# A nanobody against an Acinetobacter PepSY domain-containing protein

A glutamate in a surface loop is the most distinctive residue of this site, reached by both the nanobody's framework and its CDR3. It belongs to a PepSY domain-containing protein from Acinetobacter, our target. Every structure here is computed, and every verdict on binding comes from a prediction about the interface, not from a measurement.

Target sequence: MKFNIKKILTFLTLAISLAFFSNYMTNRDYKKNEKNIAQIFQQDTELHEKYGTIENYKLRKSGWYSGDSQEHTPYYYYHFYIKGNLKDGVIELKTYENQEKYAIKYIQ

Starting nanobody: QVQLQESGGGLVQPGGSLRLSCAASGLTSSIIGMGWFRQAPGKEREFVAMIVWSGGRTDYADSVKGRFTISRDNGKNTVYLQMDSLKPEDTAVYYCAARSREIRGGYPVVYYASWGQGTQVTVSS

Backbone model:
Amino acid sequence: MKFNIKKILTFLTLAISLAFFSNYMTNRDYKKNEKNIAQIFQQDTELHEKYGTIENYKLRKSGWYSGDSQEHTPYYYYHFYIKGNLKDGVIELKTYENQEKYAIKYIQ
Amino acid sequence: QVQLQESGGGLVQPGGSLRLSCAASGLTSSIIGMGWFRQAPGKEREFVAMIVWSGGRTDYADSVKGRFTISRDNGKNTVYLQMDSLKPEDTAVYYCAARSREIRGGYPVVYYASWGQGTQVTVSS
């Protein structure tokens, strides 16, 4: 089997470019909604009951969906690692164009 | 059906005070608190303050912290917004809204399910 270094370099360049684009889009979505997300973490009673005071949170993953079989309206989703004074955990937060609406799923 | 009625709006000079009231009826077990929002002409509706029943947790928009205070009566049917040190930029229609938590599609969803008709607050010299 013959190595084609030009094909390998082209594939690696495309993969690297896709990775940078994906990371760029993730950061744009989070920054766009950062104030609303911070407000949710301050206001939500269940988060505080489960984790206590939220000492830190770290974005692990995010994206955007136009809708799915269970929700027919567009939403952003975020996976956060939550560090609380009572407990640590991972959540999925959904936010919507209507900023007064959100949903939380507790992963662990 | 949750029904909300605001009162207490009016015309006041800068530096003055007003107390808004939100009378609620038909509260259900999904209602976990209440909030105040405002909308000035030509602007999007913005959050002002909220109170949650459990533990009495409150939150305020940065623009009103230290000047506005949200509270509720012991009877649980009325929520108040005490507005002190009013500024012209506080001029808006103020709405109260019922904060709901419901399970939808296996997820707890939080949103403001019912809204009042609004009360006008005007701060002008």
């Amino acid at each position: 089997m013959k190595f084609n270094i030009k094909k390998i370099l082209t594939f690696l360049t495309l993969a690297i470019s896709l990775a940078f684009f994906s990371n760029y889009m993730t950061n744009r979505d989070y920054k766009k909604n950062e104030k609303n997300i911070a407000q949710i973490f301050q206001q939500d009673t269940e988060l505080h009951e489960k984790y206590g005071t939220i000492e830190n949170y770290k974005l692990r993953k995010s994206g955007w969906y136009s809708g799915d079989s269970q929700e027919h309206t567009p939403y952003y989703y975020y996976h956060f690692y939550i560090k609380g004074n009572l407990k640590d955990g991972v959540i999925e937060l959904k936010t919507y164009e209507n900023q007064e609406k959100y949903a939380i799923k507790y992963i662990q | 059906q949750v029904q909300l009625q605001e009162s207490g709006g009016g015309l006041v000079q800068p530096g003055g005070s007003l107390r808004l009231s939100c009378a609620a009826s038909g509260l259900t077990s999904s209602i976990i608190g209440m909030g105040w929002f405002r909308q000035a002409p030509g602007k999007e509706r913005e959050f002002v303050a909220m109170i949650v029943w459990s533990g009495g947790r409150t939150d305020y928009a940065d623009s009103v912290k230290g000047r506005f205070t949200i509270s509720r009566d012991n009877g649980k049917n009325t929520v108040y917004l005490q507005m002190d040190s009013l500024k012209p930029e506080d001029t808006a229609v103020y709405y109260c809204a019922a904060r709901s938590r419901e399970i939808r599609g296996g997820y707890p969803v939080v949103y403001y399910a019912s809204w009042g008709q609004g009360t006008q607050v005007t701060v002008s010299s």

Numbering runs sequentially along each chain, not by an antibody scheme. The target's loop glutamate, E100, forms a salt bridge with binder R45 and lies against binder F37 and Y112. CDR3 follows the target's strand from Y102 to K105, making backbone hydrogen bonds, while CDR2 faces a helical region around target Q43. Each trial modifies the incumbent, the best design so far, and is compared with it.

## The strand face and the helical region

Trial 1 makes Y107K, and the mutant is predicted to bind far more weakly than the incumbent. Binder Y107 hydrogen-bonds to target E92 and rests against target K94, A103 and K105. Lysine might seem a good partner for E92, but it removes a broad ring and brings positive charge between the target's lysines. Either could explain the loss, though the mutant has no reliable pose to inspect.

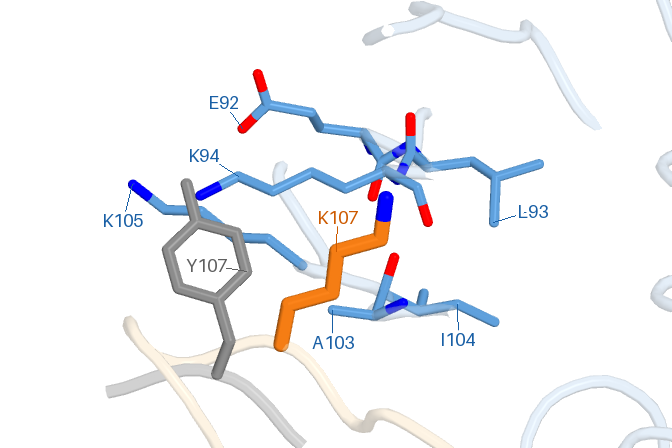
Y107K laid onto the earlier design's pose near target E92, K94, A103 and K105, with the old side chain gray, the new one orange and target residues blue. Throughout, dashed lines are the polar contacts of just the one model drawn; only those that persist from model to model count as bonds in the text.

Trial 2 combines D59E+R101M, and there is reason to expect much weaker binding. In the incumbent, binder D59 hydrogen-bonds to target Q43 and touches Q42, while binder R101 forms a salt bridge with target E46. Glutamate lengthens the first side chain, and methionine removes the charge of the second. The complex cannot be modelled with confidence, and the two effects cannot be separated.

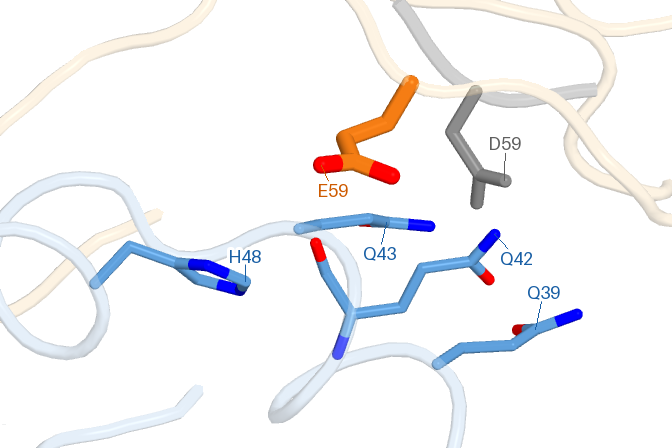
D59E beside target Q39, Q42, Q43 and H48.

## Around target Q43 and T45

When V52H+R99T is introduced in trial 3, the predicted complex is far weaker. Binder V52 only grazes target Q43 and T45, whereas histidine hydrogen-bonds to T45 and the Q43 backbone. Meanwhile, the short threonine loses the hydrogen bonds that binder R99 makes to target Q43 and Y102. Contacts shift elsewhere too, with binder F37 leaving target E100. Either mutation could be responsible, and the new hydrogen bonds do not make up the difference.

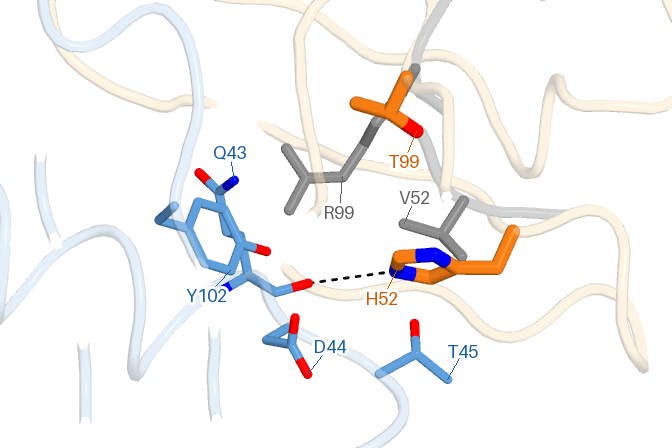
V52H+R99T with target Q43, D44, T45 and Y102.

What V52D+S54R produces in trial 4 is tighter predicted binding. Binder D52, similar in size to valine but polar, hydrogen-bonds to target T45. Binder S54 hardly reaches target T45 and E49, but the longer arginine forms a salt bridge with E49. Both additions suit this polar surface, although the trial cannot divide the credit. The gain comes despite binder R99 losing its bond to target Q43, and this double mutant becomes the incumbent.

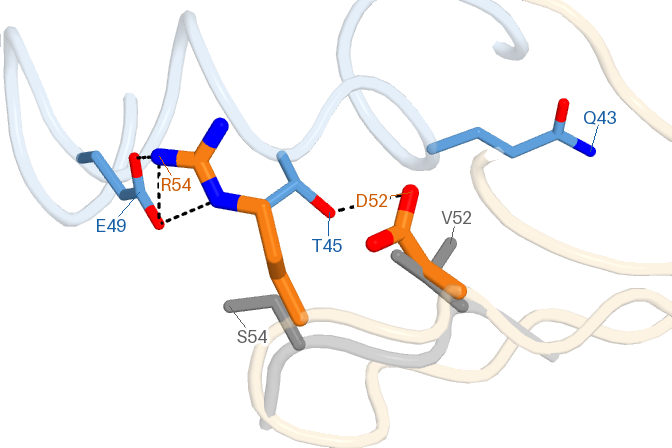
V52D+S54R with target Q43, T45 and E49.

## The CDR3 margin and the CDR2 contacts

Trial 5 tests R104H+G105D, which is classed as neutral for predicted affinity. Binder R104 sits near target K101, so replacing it should relieve a repulsion, and binder G105 only brushes target Q70. Neither new side chain finds a lasting partner, and binder P108 loses its backbone bond and packing with target I104. A benefit and a cost may cancel, or both may be small. The incumbent stays.

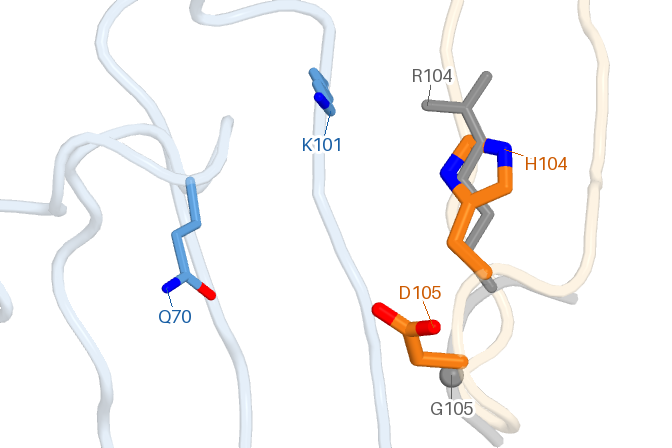
R104H+G105D near target Q70 and K101.

Under R54Y+R99W, in trial 6, modelled binding is far worse. Tyrosine gives up the salt bridge between binder R54 and target E49 and gains no steady contact. Tryptophan at binder position 99 leans on target Q43 but loses the hydrogen bond to target Y102. Binder R57 and D59 also lose their bonds to target H48 and Q43, respectively. Together, these rings seem poor substitutes for long, charged hydrogen-bond donors.

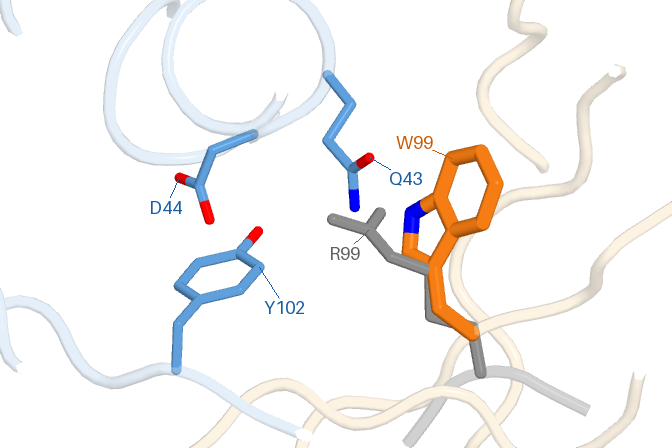
R99W beside target Q43, D44 and Y102.

Trial 7 carries D52L+R104Y and is a much weaker predicted binder than the incumbent. Leucine at binder position 52 cannot hydrogen-bond to target T45 and scarcely touches the surface. Tyrosine at 104 removes the like charge near target K101 without making a stable contact. Since position 104 changed without obvious cost in trial 5, suspicion falls on the larger, nonpolar leucine, but the tyrosine is not cleared.

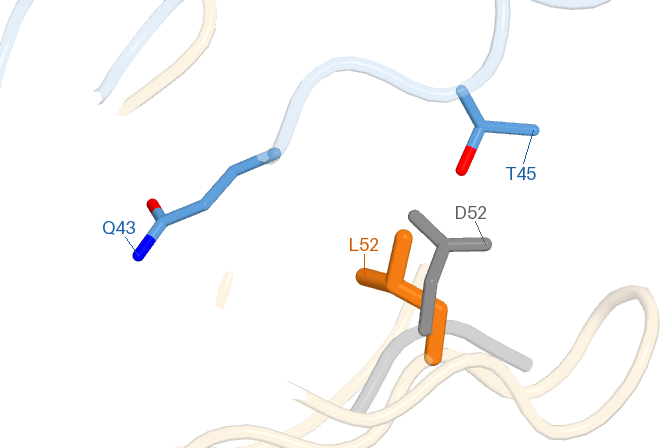
D52L beside target Q43 and T45.

Trial 8 makes D52H alone, and binding is expected to be far weaker. The histidine keeps a hydrogen bond to target T45, adds one to the Q43 backbone and packs against Q43. Around it, however, binder M50 loses target Q43, R57 trades its bond to target H48 for others, and F37 leaves target E100. A plausible inference is that the ring is too bulky and shifts the nanobody's seating, which would also fit trial 3. A mutation can look better locally while harming the interface as a whole.

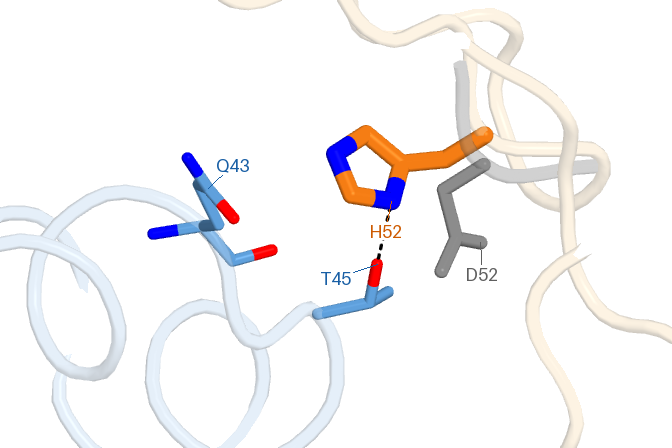
D52H beside target Q43 and T45.

## Along CDR3 and back to the helices

With R101Q+Y107R in trial 9, the modelled complex is far weaker. Glutamine cannot preserve the salt bridge from binder R101 to target E46. Arginine replaces the ring of binder Y107 with a positive charge beside target K94 and K105. No trustworthy pose emerges, as with the earlier substitutions at both positions. Only Y107 has been changed alone, so the case for keeping it is firmer than that for R101.

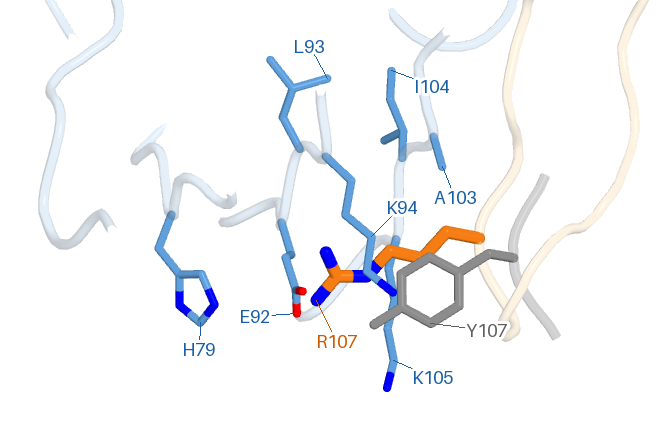
Y107R laid onto the earlier design's pose near target E92, K94, A103 and K105.

In trial 10, D59E+Y111R yields weaker predicted binding. The longer glutamate at binder position 59 touches target Q42 and loses its hold on Q43. Arginine at 111 still lies against target K101, as tyrosine does, but now pairs like charges. Binder F37 and Y112 both lose target E100, and the backbone bond from binder P108 to target I104 disappears. Either mutation could cause this loosening.

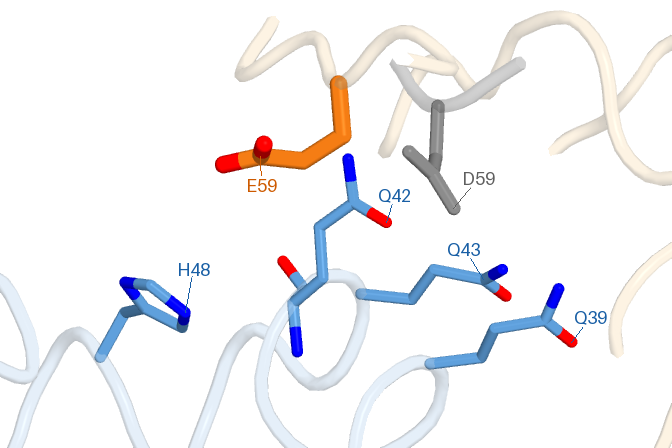
D59E with target Q39, Q42, Q43 and H48.

Trial 11 makes G105S, which is predicted to be affinity-neutral. Serine, like glycine, only skims target Q70. Together with trial 5, this suggests that binder position 105 lies at the margin, where a small side chain matters little. The incumbent keeps its glycine.

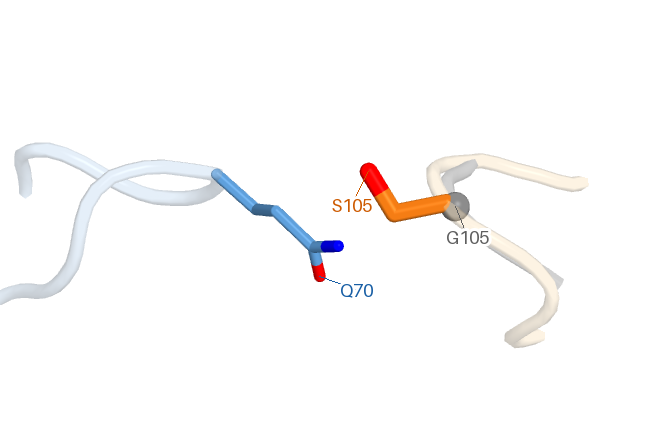
G105S near target Q70.

Under P108A, in trial 12, predicted binding is better. Binder A108 keeps the backbone hydrogen bond to target I104 but loses proline's packing against it, and binder V109 stops touching target K101. The contacts do not explain the gain. One possibility is that removing proline's ring lets the CDR3 backbone settle more comfortably along the strand. P108A joins V52D+S54R in the incumbent.

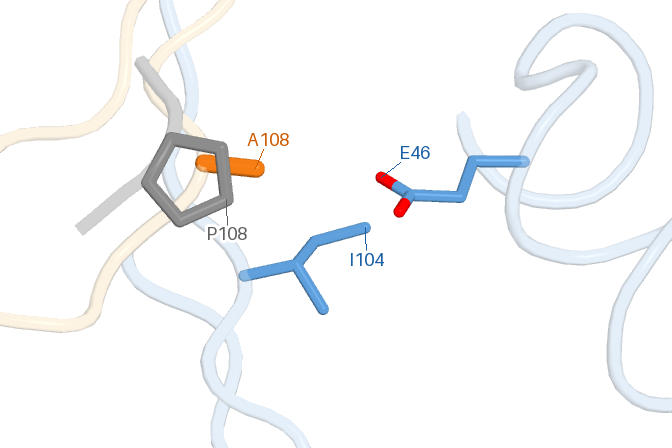
P108A with target E46 and I104.

## The Q43 patch and the E100 loop

Trial 13 introduces D59H, giving predicted binding comparable to the incumbent's. Histidine still packs against target Q43 but lacks the aspartate's hydrogen bond. Elsewhere, binder V109 gains contact with target A103, and binder R45 loses its salt bridge to target E100. Neither lost interaction appears indispensable here, and D59 is retained.

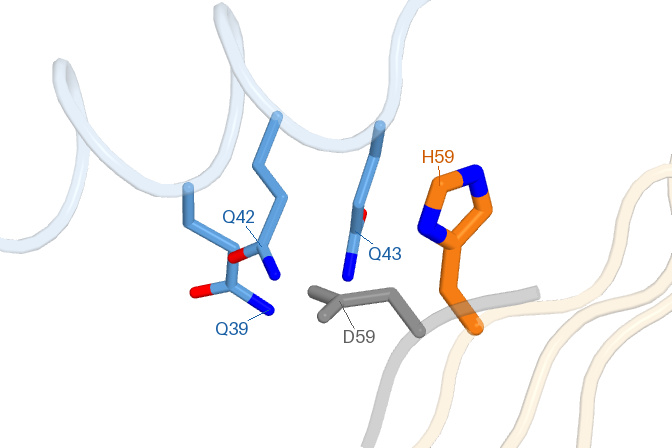
D59H beside target Q39, Q42 and Q43.

Trial 14 makes D52T, and binding is expected to be neither stronger nor weaker. Threonine loses the hydrogen bond and packing that binder D52 makes with target T45, and binder F47 slips off target Q43. Compactness may therefore matter more at position 52 than that bond or the charge, since aspartate and threonine fare better than histidine. The result also hints that S54R supplies much of the gain in trial 4, although it is never tested alone. D52 stays.

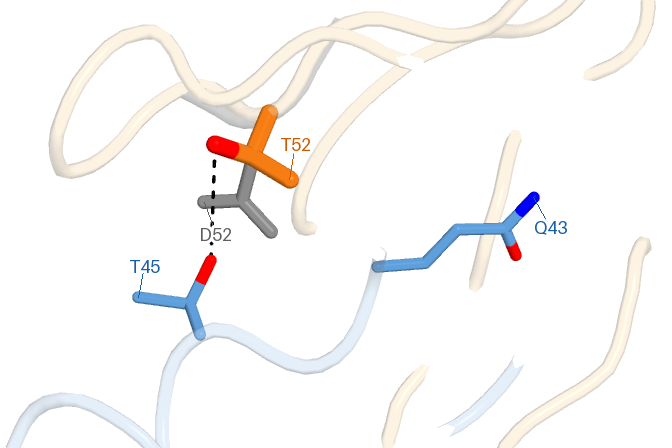
D52T beside target Q43 and T45.

When Y112G is introduced in trial 15, the computed complex is far weaker. The ring of binder Y112 lies against target E100, whereas glycine offers only a new backbone hydrogen bond to it. Binder F37 and R45 also lose E100, and F47 loses target Q43. The tyrosine probably both covers the glutamate and helps hold CDR3 and the framework in place around it, which a backbone bond cannot replace.

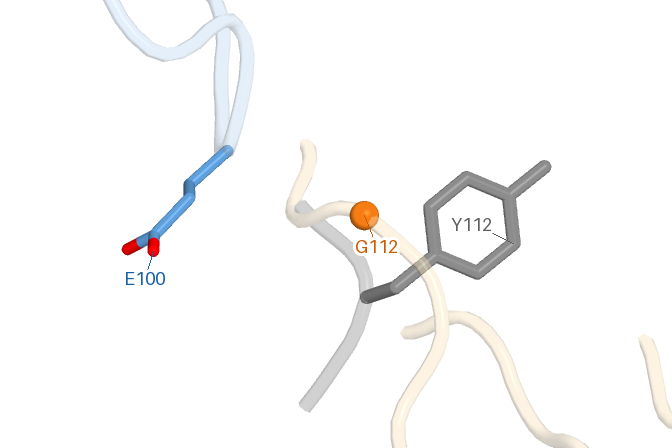
Y112G beside target E100.

What Y111F produces in trial 16 is essentially unaltered predicted binding. Phenylalanine at binder position 111 packs against target K101 just as tyrosine does, although binder D52 loses its packing on target T45. The hydroxyl appears dispensable, as expected if the ring makes the contact. The incumbent keeps Y111.

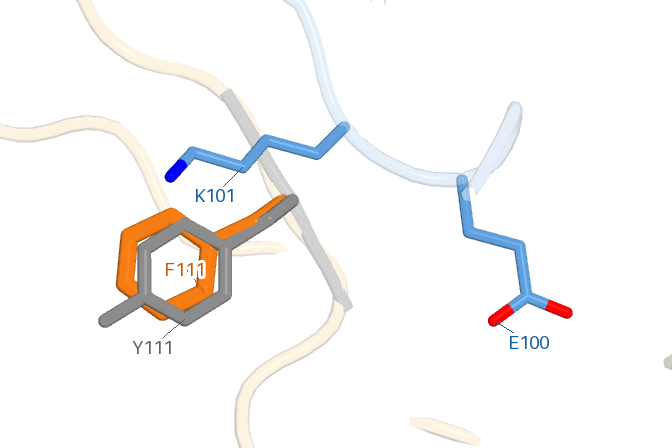
Y111F with target E100 and K101.

## The whole interface

The best design is the one from trial 12, carrying V52D+S54R+P108A. Its interface is modelled with confidence, and it is predicted to bind far better than the starting nanobody.

Final nanobody: QVQLQESGGGLVQPGGSLRLSCAASGLTSSIIGMGWFRQAPGKEREFVAMIDWRGGRTDYADSVKGRFTISRDNGKNTVYLQMDSLKPEDTAVYYCAARSREIRGGYAVVYYASWGQGTQVTVSS

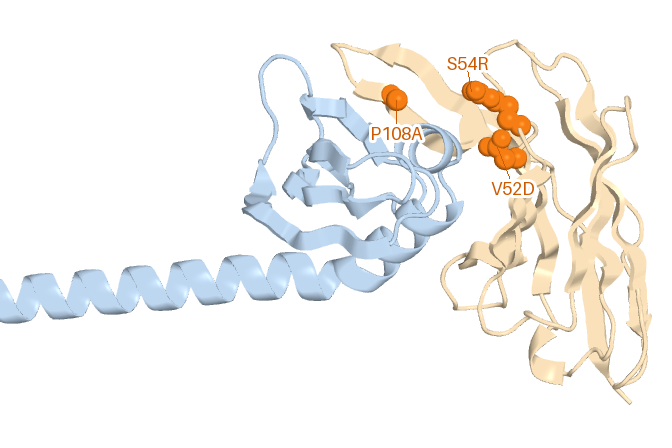
The final complex, with the target pale blue, the binder pale orange and the side chains changed by V52D+S54R+P108A as orange spheres.

Along the target's strands and loop, the predictions favor aromatic side chains: binder Y107 across target E92, K94 and K105, binder Y112 against target E100, and tyrosine or phenylalanine at 111 against target K101. Between these rings, CDR3 pairs its backbone with target Y102 and I104, and alanine is preferred to proline at binder position 108.

On the helical side, they favor a compact, polar residue at binder position 52, facing target T45, and arginine at 54 to reach target E49. Binder R99 and R101, which meet target Y102 and E46, are best kept, though their replacements all come paired with other mutations. Binder position 59 accepts aspartate or histidine, 104 appears to accept histidine, and 105 tolerates small changes.

The predictions argue most clearly against lysine at binder position 107, histidine at 52 and glycine at 112. Leucine at 52, glutamate at 59 and arginine at 107 or 111 are also suspect, on evidence from double mutants only.